The surface that the nanobody covered on its target, a YwqK family antitoxin from a Helicobacter toxin-antitoxin system, comprised tyrosine-rich strands, their adjoining loops and a helix. All structures and binding effects described here were computed, and none was measured.

Target sequence: MKKILLYAVGCVALCACIQAQTLQECKSERDKISGCVEKGYYENGNVSYEAPYENGKQHGVAKEYYENGKLASEIPYENGKLHGVVKQYYENGSLQAQVTYENGNIVSGVCGDGKEIPNIHGLEEQKDIIHKIFESCRE

Starting nanobody: QVQLQESGGGLVQPGGSLRLSCAASGSIGYGNYMGWYRQAPGKQREPVAISVTGGNTNYAEPVKGRFTISRDNAQNKVYLQMNSLKPEDTAVYYCWLLQPKSGAESWGQGTQVTVSS

Structure prediction before any mutation:
Amino acid sequence: MKKILLYAVGCVALCACIQAQTLQECKSERDKISGCVEKGYYENGNVSYEAPYENGKQHGVAKEYYENGKLASEIPYENGKLHGVVKQYYENGSLQAQVTYENGNIVSGVCGDGKEIPNIHGLEEQKDIIHKIFESCRE
Amino acid sequence: QVQLQESGGGLVQPGGSLRLSCAASGSIGYGNYMGWYRQAPGKQREPVAISVTGGNTNYAEPVKGRFTISRDNAQNKVYLQMNSLKPEDTAVYYCWLLQPKSGAESWGQGTQVTVSS
């Protein structure tokens, strides 16, 4: 009875808290410490981006949208740094590019067809690779 | 398309500081690549600093430790703080933006920075 009551109460409270936290929009810089999602909007009212925050820093997968509501980008952050695979989509939903970041640095990139670009170092190499990935992966 | 306009250039003595601003027409978006380039007389345009939100900013070696790029999304502005300026920093400075969502590349019209005694 004690465990059953604890689970039932905990489940309802956790579900409500989790849903509220994962859906709560940032209203202040203080909210970014406890956790919130920063949102931007198009003039038509549709969400243009969602950026989760935790401990005052971007943390989790940020998302950017086209004006029609389709997903444009998935941008993974850890403790304020890009870390993981950034995915860019065309408006038709097909994959345009994937760019791998480690601790805020571009490591590699690949077009939707899967061809991988080598490791990126230095300012001029980074600029050239960014241009090649997004220019050459455009339909 | 986003349009960019620089300001804050001018004449400054060696060792001085300037803060360049770049105003964008409309939202510069999330996940965009931003930077500053410069072109000295008789030379090709060269990158000075490139960054993305949450990425490490890469600086050209001659400006490392002296220049800092920063962003104000609420005002649709980006900045280049230039400290300890040297005569070799004399150039026209251009703001640059790459928007991966559209593939669009944008350039400002440039602002003159002259470092001379």
């Amino acid at each position: 009875m004690k465990k059953i009551l604890l689970y039932a109460v905990g489940c309802v409270a956790l579900c409500a808290c989790i849903q509220a936290q994962t859906l709560q929009e940032c209203k202040s810089e203080r909210d970014k410490i406890s956790g919130c999602v920063e949102k931007g909007y198009y003039e038509n009212g549709n969400v243009s981006y969602e950026a989760p925050y935790e401990n005052g820093k971007q943390h989790g997968v940020a998302k950017e949208y086209y004006e029609n509501g389709k997903l444009a980008s998935e941008i993974p952050y850890e403790n304020g740094k890009l870390h993981g695979v950034v995915k860019q989509y065309y408006e038709n939903g097909s994959l345009q590019a994937q760019v791998t970041y480690e601790n805020g640095n571009i490591v590699s990139g690949v077009c939707g067809d899967g061809k991988e670009i080598p490791n990126i170092h230095g300012l001029e190499e980074q600029k050239d690779i960014i241009h090649k990935i997004f220019e050459s992966c455009r339909e | 398309q986003v349009q960019l306009q620089e300001s804050g250039g001018g004449l400054v003595q060696p060792g001085g500081s300037l803060r360049l601003s770049c105003a964008a027409s409309g939202s510069i978006g999330y996940g965009n690549y931003m930077g500053w380039y410069r072109q000295a007389p008789g030379k090709q345009r060269e990158p000075v600093a490139i960054s993305v939100t949450g990425g490490n900013t890469n600086y050209a070696e001659p400006v490392k430790g002296r220049f800092t790029i920063s962003r104000d999304n609420a005002q649709n502005k980006v900045y280049l703080q230039m400290n300890s300026l040297k005569p070799e920093d004399t150039a026209v400075y251009y703001c640059w933006l790459l928007q991966p969502k559209s593939g669009a590349e944008s350039w400002g019209q440039g602002t003159q920075v002259t470092v001379s005694s």

Residues were numbered sequentially along each chain, not by an antibody scheme. Initially, binder Y30 in CDR1 lay against the strands, while binder K101 in CDR3 formed a salt bridge with target E64. CDR2 hydrogen-bonded to target Y77, L82, G104 and N105, and binder Y33 and L98 met I130 of the target helix. Each mutant was compared with the best design so far, termed the parent sequence.

## Mutant 1

With K101V and G103W, the nanobody ranked better and became the parent sequence. Valine still rested against target E64, Y66 and A72, but lost the salt bridge and a hydrogen bond to target Y42. Tryptophan reached target F134 from a previously unengaged position, and this aromatic packing may have outweighed the polar losses.

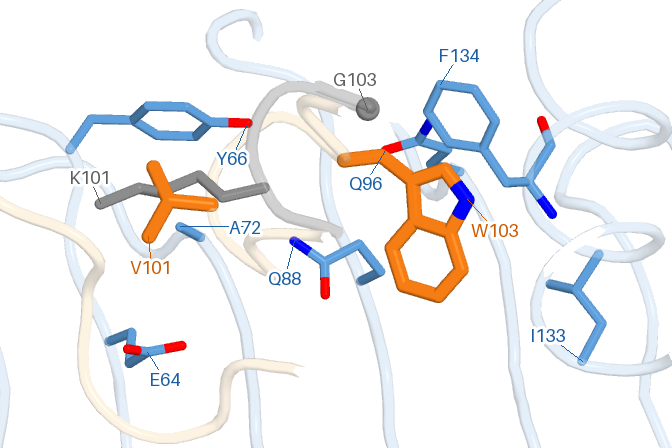
K101V and G103W near target E64 and F134, with old side chains gray, new ones orange and target residues blue. Dashes in these pictures mark polar contacts in a single prediction; a bond that most other predictions lack is treated as absent in the text.

## Mutant 2

G55T with W96K ranked far worse. Binder G55 had grazed target L82 and G104, and binder W96 target I130 and H131. The mutant could not be placed reliably; threonine may have strained CDR2, or lysine disrupted packing at the base of CDR3.

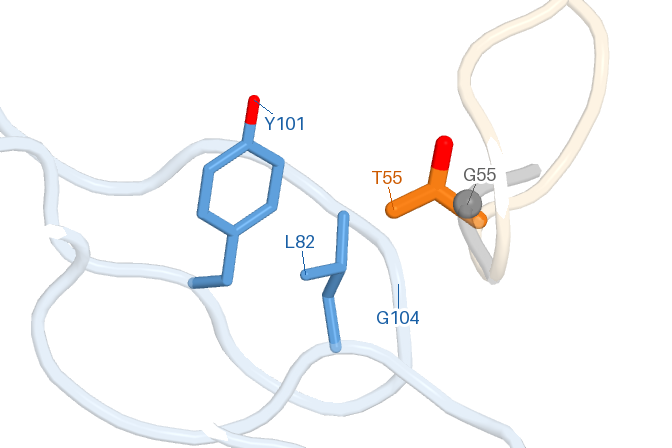
G55T overlaid on the parent pose, near target L82 and G104.

## Mutant 3

Predicted affinity decreased sharply with G29N and Y33R, and no dependable pose emerged. Binder G29 had only brushed target E64, whereas binder Y33 had hydrogen-bonded to target Y101 and leaned on target I130, a nonpolar neighbour perhaps unsuited to arginine's charge.

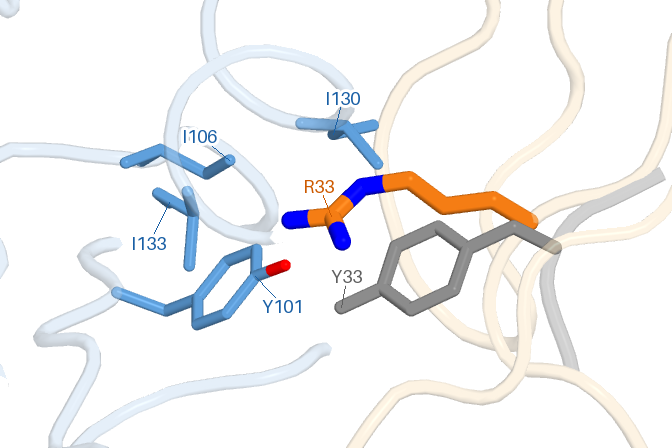
Y33R overlaid on the parent pose, near target Y101 and I130.

## Mutant 4

G29A and Y33F greatly underperformed in silico, leaving the pose uncertain. Phenylalanine kept the ring but lacked a hydroxyl to bond with target Y101. Alternatively, alanine may have restricted a CDR1 conformation that relied on glycine.

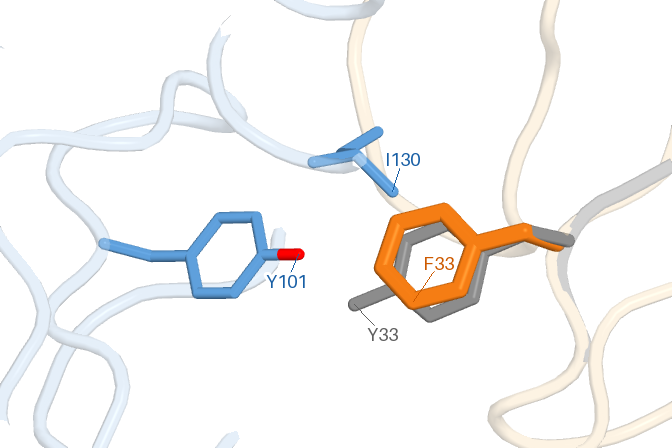
Y33F beside target Y101 and I130.

## Mutant 5

The mutant carrying Y30E and P100K ranked far worse and had no trustworthy placement. Binder Y30 had nestled among target Y49, A51, A62, E64 and Y77 and hydrogen-bonded to target Q58; binder P100 had scarcely reached target Q88. Glutamate plausibly sacrificed ring packing while bringing like charges together.

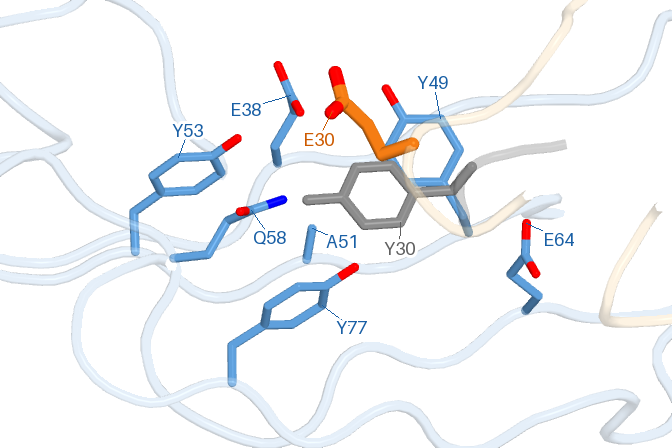
Y30E overlaid on the parent pose, near target Y49, Q58 and E64.

## Mutant 6

T53L and G55Y together decreased predicted affinity greatly. Binder T53 had engaged target Y77 through packing and a backbone hydrogen bond. The larger side chains may have crowded this closely fitted loop, although no reliable pose was available to show it.

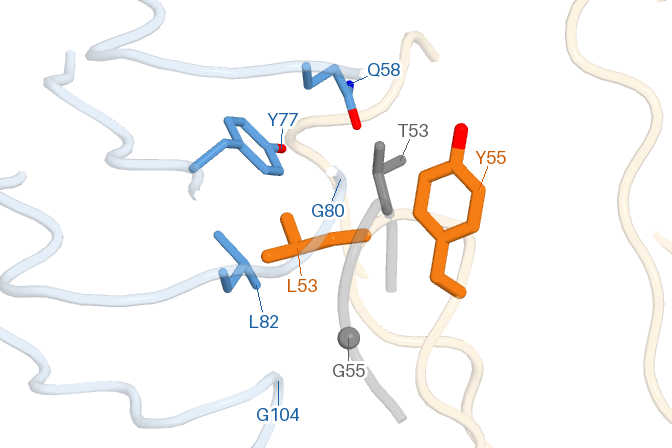
T53L and G55Y overlaid on the parent pose, near target Y77 and L82.

## Mutant 7

Combining N56H with S102R gave a far worse ranking and an unresolved pose. Binder N56 had hydrogen-bonded to target K81 and N105 and the backbone of target N103 and G104, a network that histidine might not reproduce. Binder S102 had no lasting partner.

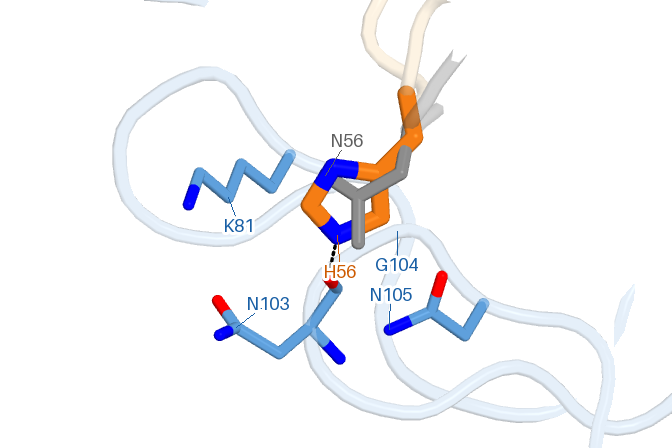
N56H beside target K81, N103, G104 and N105.

## Mutant 8

V101Y with E105W underperformed in silico, and its placement was uncertain. Tyrosine may have been too broad for valine's site against target E64, Y66 and A72, while tryptophan replaced a glutamate that had hydrogen-bonded to target H131.

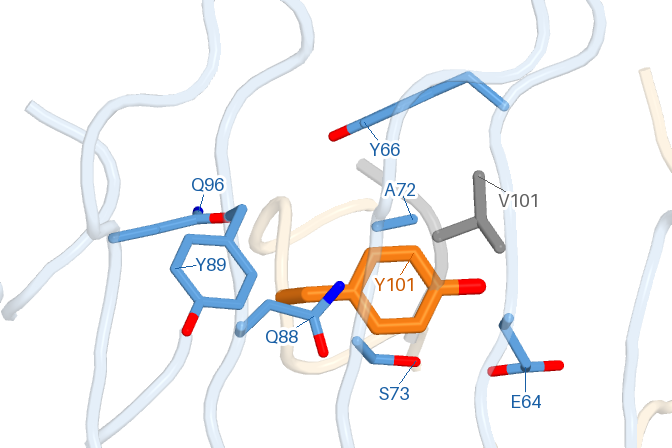
V101Y overlaid on the parent pose, near target E64, Y66 and A72.

## Mutant 9

A large decrease in predicted affinity followed G55H and W96T. The mutant lacked a credible pose, and the faint contacts of the original residues did not explain the loss.

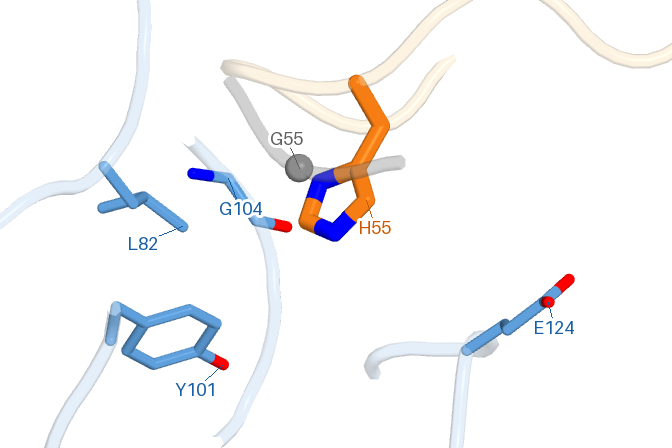
G55H near target L82, Y101 and G104.

## Mutant 10

G55E and N56R ranked far worse, with no well-defined complex. Long, charged side chains replaced a flexible glycine and the compact asparagine bonded to the target loop around G104, possibly spoiling the close backbone approach there.

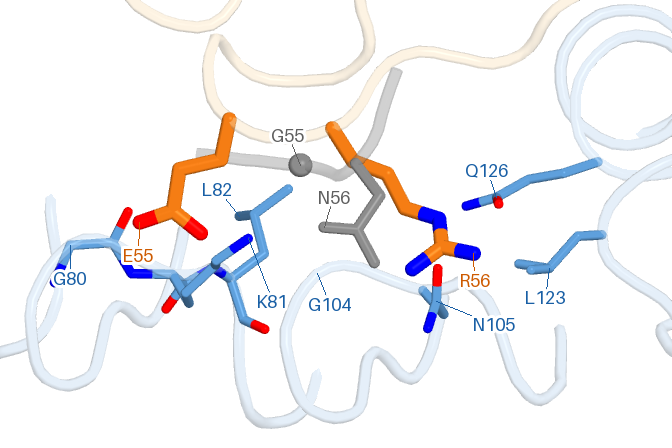
G55E and N56R overlaid on the parent pose, near target K81, L82 and G104.

## Mutant 11

With G55Y and W96S, the nanobody underperformed heavily in silico and could not be positioned with confidence. Since both original residues lay at the margin of contact, their role may have been to maintain loop shape.

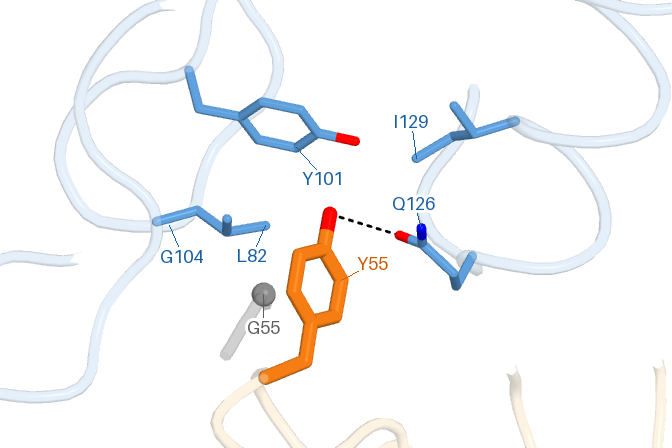
G55Y near target L82, G104 and Q126.

## Mutant 12

G31N and V101K increased predicted affinity greatly, and both entered the parent sequence. Asparagine kept glycine's backbone hydrogen bond to target E64 and added packing against target I75, which binder Y30 also reached as it left target Y77. Lysine recovered the salt bridge to target E64 and the hydrogen bond to target Y42, and made a backbone hydrogen bond with target Y66. Its hydrocarbon stem and charged tip appeared well matched to this aromatic, acidic site, although the contributions of the changes were not separated.

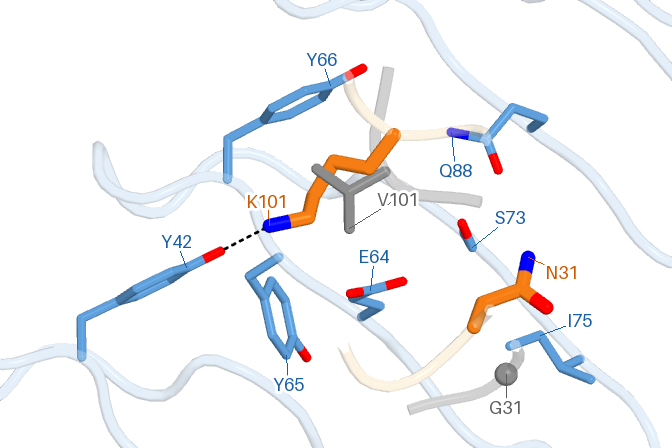
G31N and V101K near target Y42, E64, Y66 and I75.

## Mutant 13

Y33L with W103G outperformed the parent sequence in silico and replaced it. Leucine exchanged tyrosine's contacts with target Y101 and I130 for packing against target Q126, while glycine gave up tryptophan's packing against target F134 and R138. The nanobody shifted, bringing its framework residues Y37 and P47 onto target E124 and L123, respectively, and loosening CDR1's contact with target E64. The smaller side chains may have permitted this new seating.

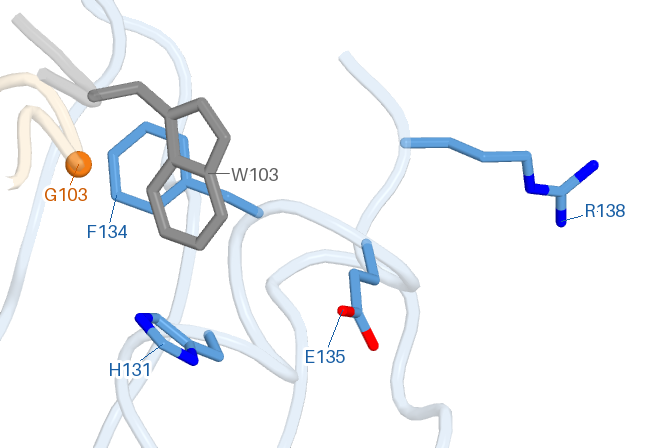
W103G near target F134 and R138.

## Mutant 14

Y30W and K101F ranked far worse and yielded no convincing pose. Tryptophan may have overfilled the site over target A51 and A62, and phenylalanine could supply neither lysine's salt bridge nor its hydrogen bond to target Y42.

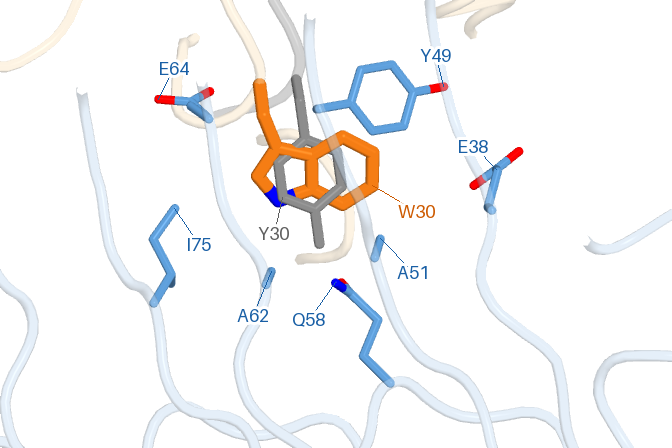
Y30W among target Y49, A51, Q58 and A62.

## Mutant 15

Predicted affinity decreased steeply with L33A and K101L. Alanine no longer reached target Q126. The new leucine lay against target A72 and Q88, without lysine's polar bonds to target Y42 and E64. CDR2 also lost hydrogen bonds to target Y77 and G104, and new CDR1 contacts apparently did not compensate.

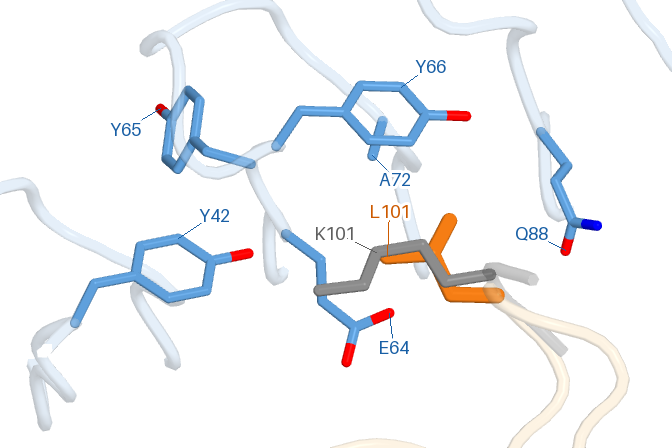
K101L near target Y42, E64, A72 and Q88.

## Mutant 16

The pairing of I28V and L33Y ranked worse. Neither residue at binder position 28 made steady contact. Tyrosine regained target Y101 and I130, but binder Y37 and I50 lost packing against target E124, as did binder V52 against target Q126. This suggested, without isolating the effect, that leucine better suited the shifted pose.

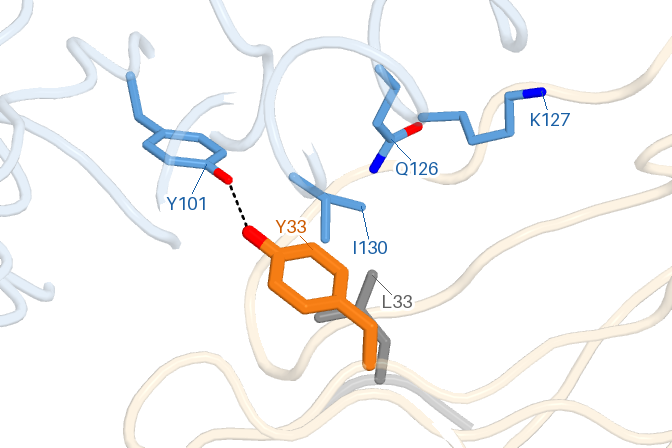
L33Y near target Y101, Q126 and I130.

## Mutant 17

G54L and P100L underperformed by a wide margin in silico. Binder L100 retained proline's contact with target I130. Binder G54 had only skimmed the surface, but in a shifted pose its replacement occupied the patch around target Y49, A62 and I75. Binder Y30 lost its contacts with target A51, Q58 and A62, suggesting that leucine had displaced a better-suited residue.

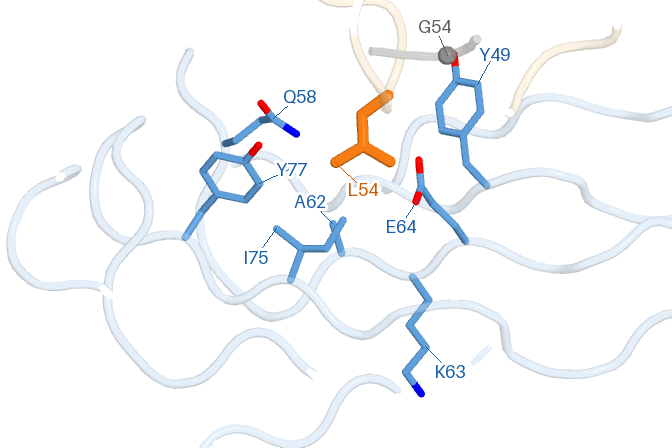
G54L near target Y49, A62 and I75, with the old binder overlaid on the new pose.

## The resulting interface

Mutant 13 was the best design overall, ranking far better than the start, with a confidently predicted interface. Because binder positions 101 and 103 had reverted, its net changes were G31N and Y33L.

Final nanobody: QVQLQESGGGLVQPGGSLRLSCAASGSIGYNNLMGWYRQAPGKQREPVAISVTGGNTNYAEPVKGRFTISRDNAQNKVYLQMNSLKPEDTAVYYCWLLQPKSGAESWGQGTQVTVSS

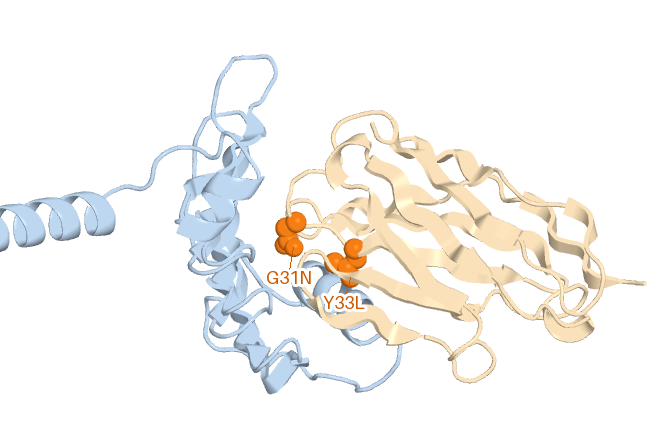
The final complex, with the target pale blue, the binder pale orange and side chains differing from the start as orange spheres.

On the target's strands, the predictions favored tyrosine at binder position 30 to combine ring packing with a hydrogen bond to target Q58, asparagine at 31 against target I75, and lysine at 101 to pair with target E64. Beside the target's G104 loop, they favored a compact CDR2 retaining T53, G54, G55 and N56. Along the target helix and preceding loop, they favored a medium-sized aliphatic residue at binder position 33, supported by packing from binder P47, W96, L98 and P100 and polar bonds from binder Y37 and E105.

Because changes came in pairs, individual preferences remained inferences. With that reservation, the predictions argued against enlarging the binder's CDR2 glycines, replacing its Y30, N56 or W96, shrinking its L33 to alanine, or exchanging its K101 for a hydrophobic residue in the final pose.